The starting design is a nanobody bound to a bacterial DUF503 domain-containing protein. It lies across a target strand and the helix beside it. Structures and shifts in binding here all come from computation, not experiment.

Target: MRVATARITLRLPQTSSLKDKRRILKSLIARVKHEFNVSISEVDELDNRRMAVLGVAFVSNDGQLNQRVIHRLVALIGHDPEILVEDSQSEVF

Starting nanobody: QVQLQESGGGLVQPGGSLRLSCAASGFTIRSYNMRWYRQAPGEEREFVAFIMQDSSFTNYADSVKGRFTISRDNGKNTLYLQMNSLKPEDTAVYFCVARADGEPESWGQGTQVTVSS

Computed backbone of the complex, before any changes:
């Protein structure tokens, strides 16, 4: 059994409140869960209205397929006009 | 040893163009997400652009979107920033940044870009 993980660092340059941030992230997380079979949540920068760190995890038997899933997931996140992807790190266990 | 060296900065008139280069050594950029940051005097470092390791996705700060293009050449192990329609507010030291999974970020020394008439 292998587990793929990613930490994705986001900026939300136009958010004015934590309420705005949470609305944006809730919508984003719902779209990711609709498109991908992954576990995803905010895991850092919880009190920062202009940043977020999302943690992603999923079970897989193929490390190369895991990288393709992570890359497509980051691209989906980055197409949101309210979000800038600043960094992405991944690891397979 | 991961090393990054920026070049291509200089003095340019408003509306002009520059292309910055970031030569990498000690690692292969093909496997890395890469970024550009900039820092004007007295300011904090500002995110400029991001490129995915497979170049399938790029992202830009709103202040440079449409004017700057991040790209890479894996064969030359070099990251680029093409800067068009330069404005005085683009004046800064520009830094190339790389991070391998599970390691600290590596920063270049920076290259100065000055936009003035």
């Amino acid at each position: 059994m292998r587990v793929a993980t990613a930490r994705i660092t986001l900026r939300l340059p136009q958010t004015s409140s934590l309420k705005d941030k949470r609305r944006i992230l809730k919508s984003l997380i719902a779209r990711v869960k609709h498109e991908f079979n992954v576990s995803i949540s905010e895991v850092d920068e919880l009190d920062n209205r202009r940043m977020a760190v999302l943690g992603v995890a999923f079970v897989s038997n193929d490390g190369q397929l895991n990288q393709r899933v992570i890359h497509r997931l980051v691209a989906l996140i980055g197409h949101d006009p309210e979000i800038l992807v600043e960094d992405s790190q991944s690891e397979v266990f | 040893q991961v090393q990054l060296q920026e070049s291509g900065g200089g003095l340019v008139q408003p509306g002009g163009s520059l292309r910055l280069s970031c030569a990498a050594s000690g690692f292969t950029i093909r496997s890395y997400n890469m970024r550009w940051y900039r820092q004007a005097p007295g300011e904090e470092r500002e995110f400029v652009a991001f490129i995915m390791q497979d170049s399938s996705f790029t992202n830009y700060a709103d202040s440079v979107k449409g004017r700057f293009t991040i790209s890479r050449d894996n064969g030359k192990n070099t990251l680029y920033l093409q800067m068009n329609s330069l404005k005085p507010e683009d004046t800064a030291v520009y830094f190339c940044v790389a991070r391998a999974d599970g390691e600290p970020e590596s920063w270049g020394q920076g290259t100065q870009v000055t936009v003035s008439s």

Numbering is sequential along each chain, not by an antibody scheme.

Along the strand, binder Phe50 covers target Val85, Glu86 and Asp87, while binder Asn59 and Asn33 hydrogen-bond to the backbone of target Val85 and Ser88. Binder Tyr37 and Phe47 meet target Glu86, and binder Arg35 and Arg99 form salt bridges with target Asp87. CDR2 also covers the helix, where binder Met52, Gln53 and Asp54 surround target His71, and binder Phe57 rests against target Val74, Ala75 and Gly78.

## Mutant 1: G102L

Gly102, in the binder's CDR3, only grazes target Gln89. With leucine here, the design is far less likely to bind, by the model, and no reliable pose emerges. The loop may need glycine's backbone freedom or lack room for a side chain.

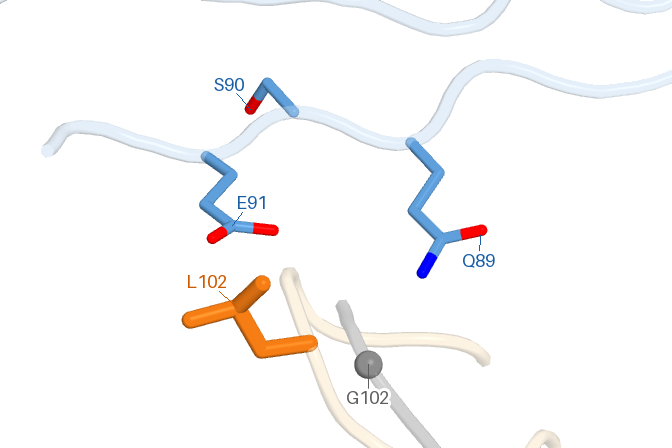
G102L near target Gln89, Ser90 and Glu91, with the old side chain gray, the new one orange and target residues blue. In every panel, a dashed line is a polar contact in that particular model; the text counts only contacts that most of the models share.

## Mutant 2: S31D+M52L+T58A

Binder Met52, in CDR2, lies against target His71 and Val74, while Ser31 (CDR1) and Thr58 (CDR2) have no lasting target contact. The combination is expected to enhance affinity and becomes the running best. Leu52 keeps both contacts, and Asp31 and Ala58 add no steady ones. Leucine may cover the same patch with less flexibility to lose, but no single change can be credited.

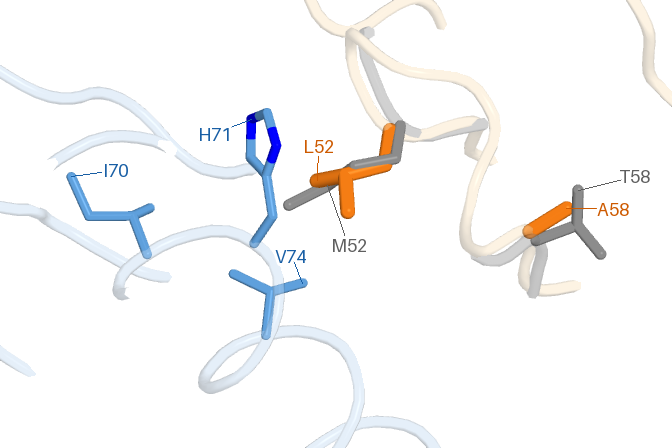
M52L and T58A, with target Ile70, His71 and Val74.

## Mutant 3: Q53S

Binder Gln53, in CDR2, leans on target His71. Serine is computed to be favorable and is carried forward. Its hydroxyl hydrogen-bonds to target Gln67 and His71, suggesting that a short polar side chain suits this part of the helix.

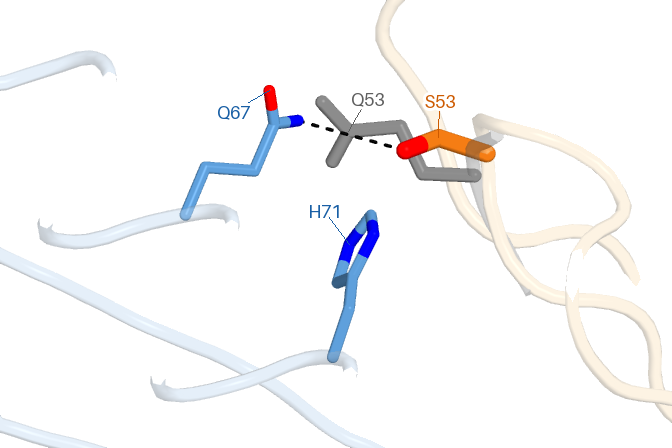
Q53S with target Gln67 and His71.

## Mutant 4: L52N

Binder Leu52 covers target His71 and Val74. Asparagine is predicted to diminish binding sharply, and the model cannot place the nanobody with confidence. The two side chains are similar in size, so the likely problem is a polar amide against a largely nonpolar patch.

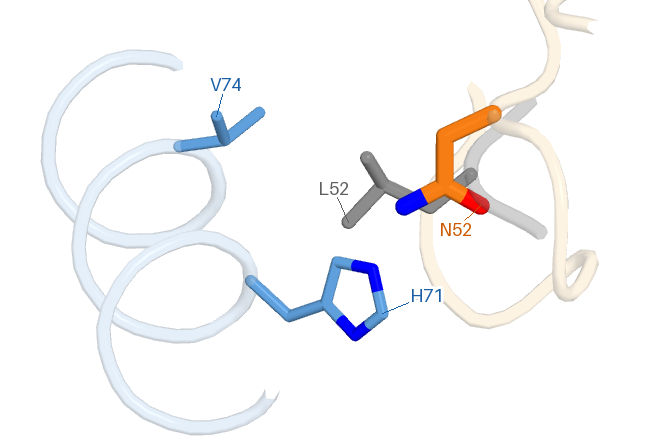
L52N with target His71 and Val74.

## Mutant 5: I29F

Ile29, in the binder's CDR1, makes no steady contact with the target. The phenylalanine mutant ranks higher and becomes the running best. Phe29 makes none either, so contacts do not explain the gain, though it might support the loop from within.

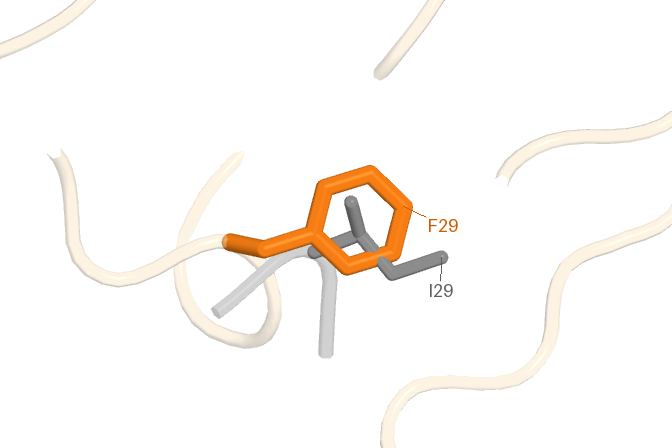
I29F, with no target residue near enough to draw.

## Mutant 6: F50Y

Binder Phe50, at the start of CDR2, lies over target Val85, Glu86 and Asp87. Tyrosine is expected to reduce affinity greatly. Yet it keeps those contacts and adds hydrogen bonds to target Ser88, including its backbone. The contacts alone do not account for this, but burying the hydroxyl may cost more than its bonds repay.

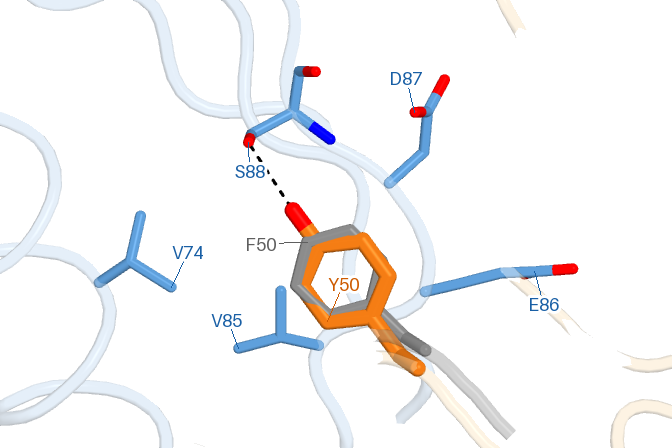
F50Y with target Val74 and Val85 through Ser88.

## Mutant 7: S56D

Binder Ser56, in CDR2, just brushes target His71. Aspartate is computed to be strongly unfavorable and has no steady target contact. Losing so light a touch explains little, but a new negative charge near binder Asp54 could disturb the loop.

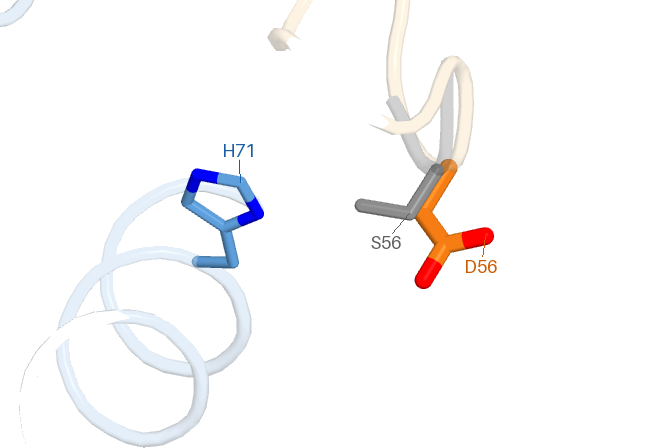
S56D with target His71.

## Mutant 8: F50R

Arginine replaces the binder ring that covers target Val85 through Asp87. The mutant ranks far lower, with no dependable pose. Although the strand is acidic, this position probably needs a flat nonpolar surface more than a complementary charge.

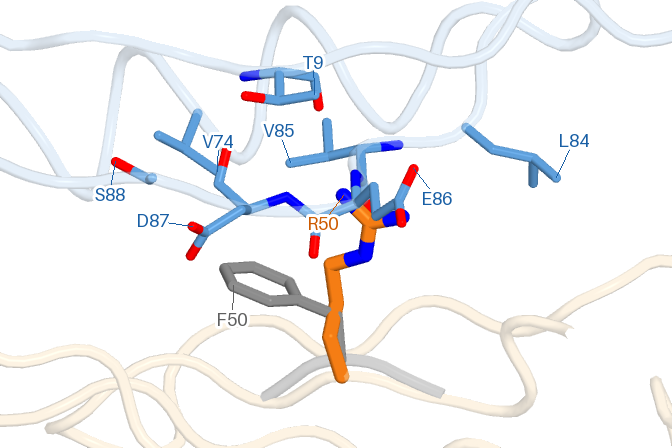
F50R laid onto the earlier design's pose, with target Thr9, Val74 and Leu84 through Ser88.

## Mutant 9: F50V

Valine puts a smaller hydrophobic group in place of binder Phe50, which spans three strand residues. A large drop in binding is predicted. Val50 reaches only target Glu86, losing Val85 and Asp87, so size appears to matter as well as nonpolar character.

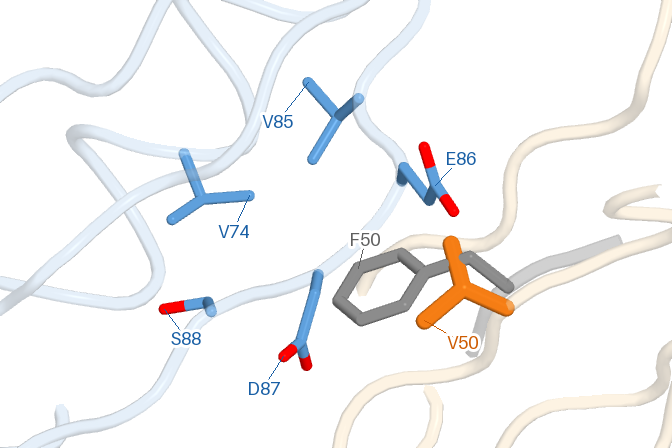
F50V with target Val74 and Val85 through Ser88.

## Mutant 10: S56G

Glycine removes the side chain of binder Ser56, which lightly touches target His71. The mutant is less likely to bind, by the model. Gly56 has no lasting contact and may loosen the loop. Together with the aspartate result, this suggests that serine helps shape CDR2.

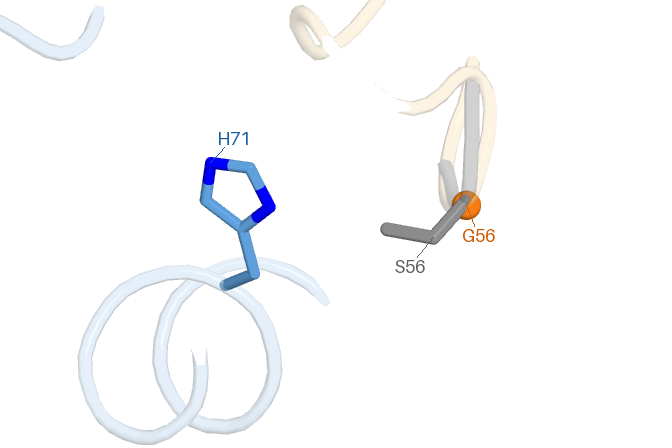
S56G with target His71.

## Mutant 11: N59L

Binder Asn59, in CDR2, rests against target Leu84 and hydrogen-bonds to the backbone of target Val85. Leucine is expected to reduce affinity severely, and the pose becomes uncertain. Its side chain cannot hydrogen-bond, which probably leaves a backbone group on the strand without a partner.

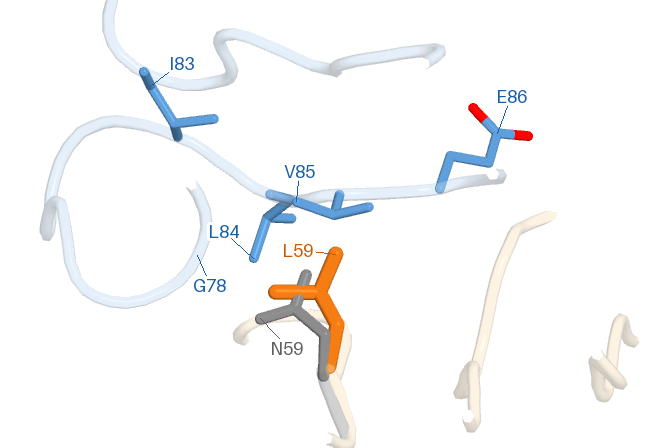
N59L laid onto the earlier design's pose, with target Gly78 and Ile83 through Glu86.

## Mutant 12: D31S+L52M+S53Q

These changes restore three starting residues. In the running best, binder Leu52 covers target His71 and Val74, Asp31 skims target Gln67, and Ser53 now only grazes Gln67 and His71, so its hydrogen bonds seem fragile. The reversal ranks much lower. Met52 keeps both contacts, Gln53 leans on His71, and Ser31 has no steady partner. This agrees with the earlier gains, without showing how the loss divides among the three.

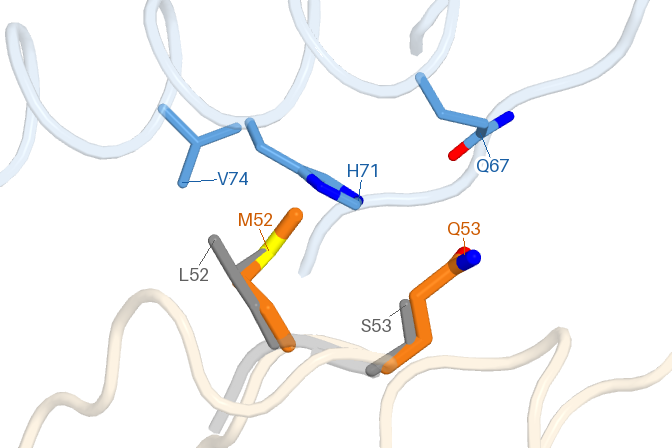
L52M and S53Q, with target Gln67, His71 and Val74.

## Mutant 13: F50A

Alanine strips binder Phe50 of the ring that meets target Val85 through Asp87. The change is computed to be highly unfavorable, and no trustworthy pose remains. A methyl group probably leaves a gap at the center of the interface.

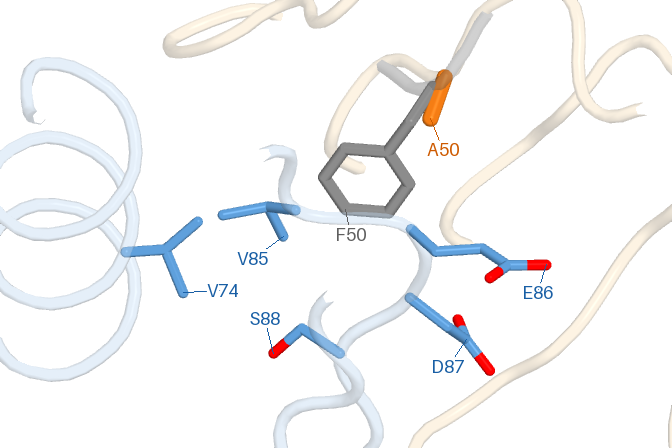
F50A laid onto the earlier design's pose, with target Val74 and Val85 through Ser88.

## Mutant 14: F50E+S53P+F57L

In the binder's CDR2, Phe50 covers the strand, Ser53 grazes target Gln67 and His71, and Phe57 links target Val74, Ala75 and Gly78 to Val85. The combination is predicted to diminish binding drastically and yields no settled pose. Glutamate would face an acidic strand, proline restricts the loop, and leucine offers less surface. Given the other results at position 50, F50E might suffice, so little can be concluded about the other two.

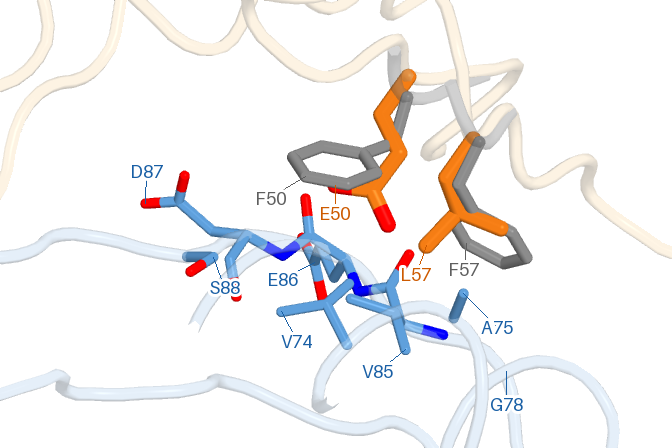
F57L and F50E laid onto the earlier design's pose, with target Val74, Ala75, Gly78 and Val85 through Ser88.

## Mutant 15: L52Q+D101N+E105D

Binder Leu52 contacts target His71 and Val74. In CDR3, Asp101 no longer holds its starting contacts with target Gln89 and Ser90, and Glu105 sits near the like charge of target Asp87. The mutant ranks lower. Gln52 keeps both contacts and hydrogen-bonds to the His71 backbone, Asn101 finds no steady partner, and Asp105 stays near Asp87. Binder Ser53 regains a hydrogen bond to His71, while binder Arg99 loses one to Gln89. Added polarity at position 52 may contribute to the loss, but the changes cannot be separated.

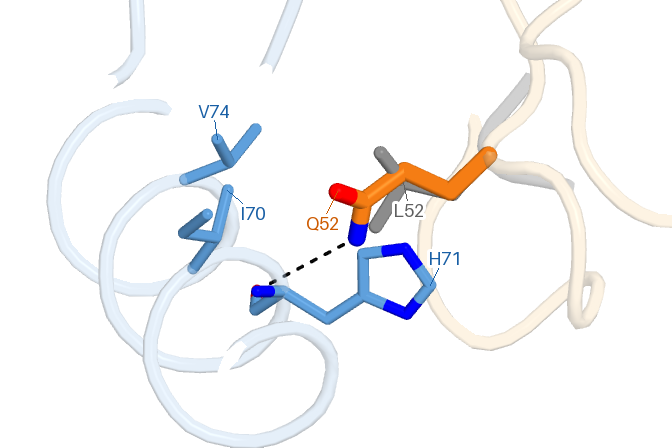
L52Q with target Ile70, His71 and Val74.

## Mutant 16: L52H+D54N+G102Q

Binder Leu52 lies against target His71 and Val74, Asp54 hydrogen-bonds to His71, and Gly102 brushes target Gln89. The mutant is much less likely to bind, by the model, and its placement is unresolved. Polarity at position 52, lost charge at 54 or bulk at 102 could each be responsible.

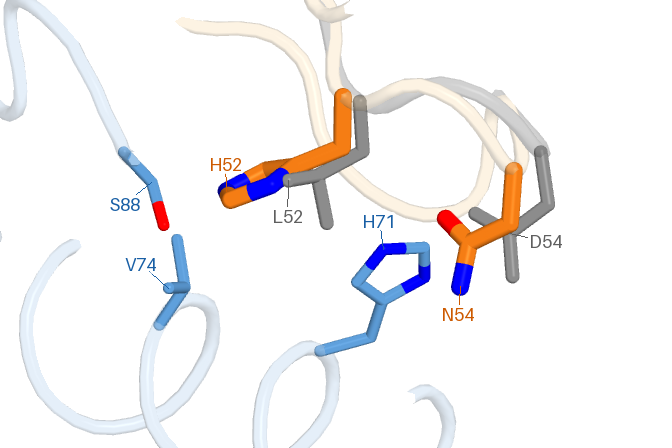
L52H and D54N laid onto the earlier design's pose, with target His71, Val74 and Ser88.

## Mutant 17: L52N

Asparagine again replaces binder Leu52 over target His71 and Val74, now with Phe29 present. It is expected to reduce affinity steeply and again gives no reliable pose. The preference for a nonpolar side chain here seems to hold in both backgrounds.

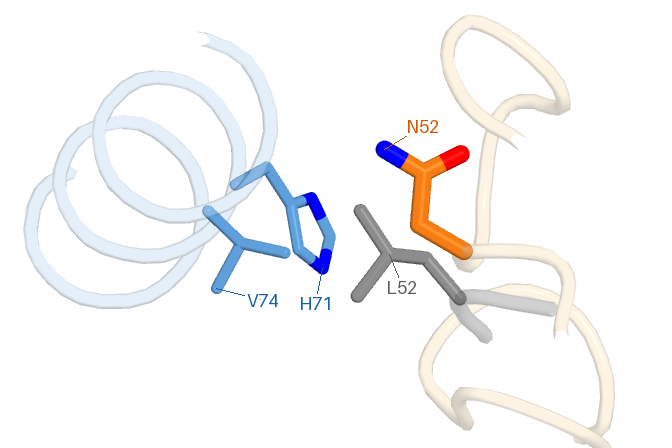
L52N with target His71 and Val74.

## The final design

The overall best is mutant 5, which carries I29F+S31D+M52L+Q53S+T58A. It ranks far higher than the start, and its interface is predicted with confidence.

Final nanobody: QVQLQESGGGLVQPGGSLRLSCAASGFTFRDYNMRWYRQAPGEEREFVAFILSDSSFANYADSVKGRFTISRDNGKNTLYLQMNSLKPEDTAVYFCVARADGEPESWGQGTQVTVSS

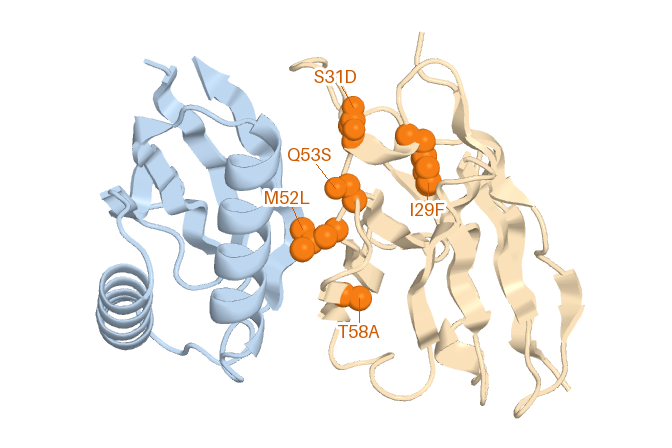
The final complex, with the target pale blue, the binder pale orange and side chains that differ from the start as orange spheres.

## What this target wants

On the target strand, the predictions favor phenylalanine at binder position 50 over Val85 through Asp87, and asparagine at 59 to pair with the Val85 backbone. Binder Asn33, Arg35, Tyr37, Phe47 and Arg99 complete the contacts from target Glu86 to Gln89, though none is tested by substitution.

On the helix, they favor a nonpolar residue such as leucine at binder position 52, against target His71 and Val74, and a small serine at 53. Binder Asp54 and Phe57 also carry this surface, but are changed only in combinations. At or beyond the edge of the interface, the binder does best with Phe29, Ser56 and Gly102.

The predictions argue against smaller, charged or hydroxyl-bearing replacements at binder position 50, polar ones at 52, aspartate or glycine at 56, and leucine at 59 or 102. Extra hydrogen bonds alone do not ensure better predicted binding.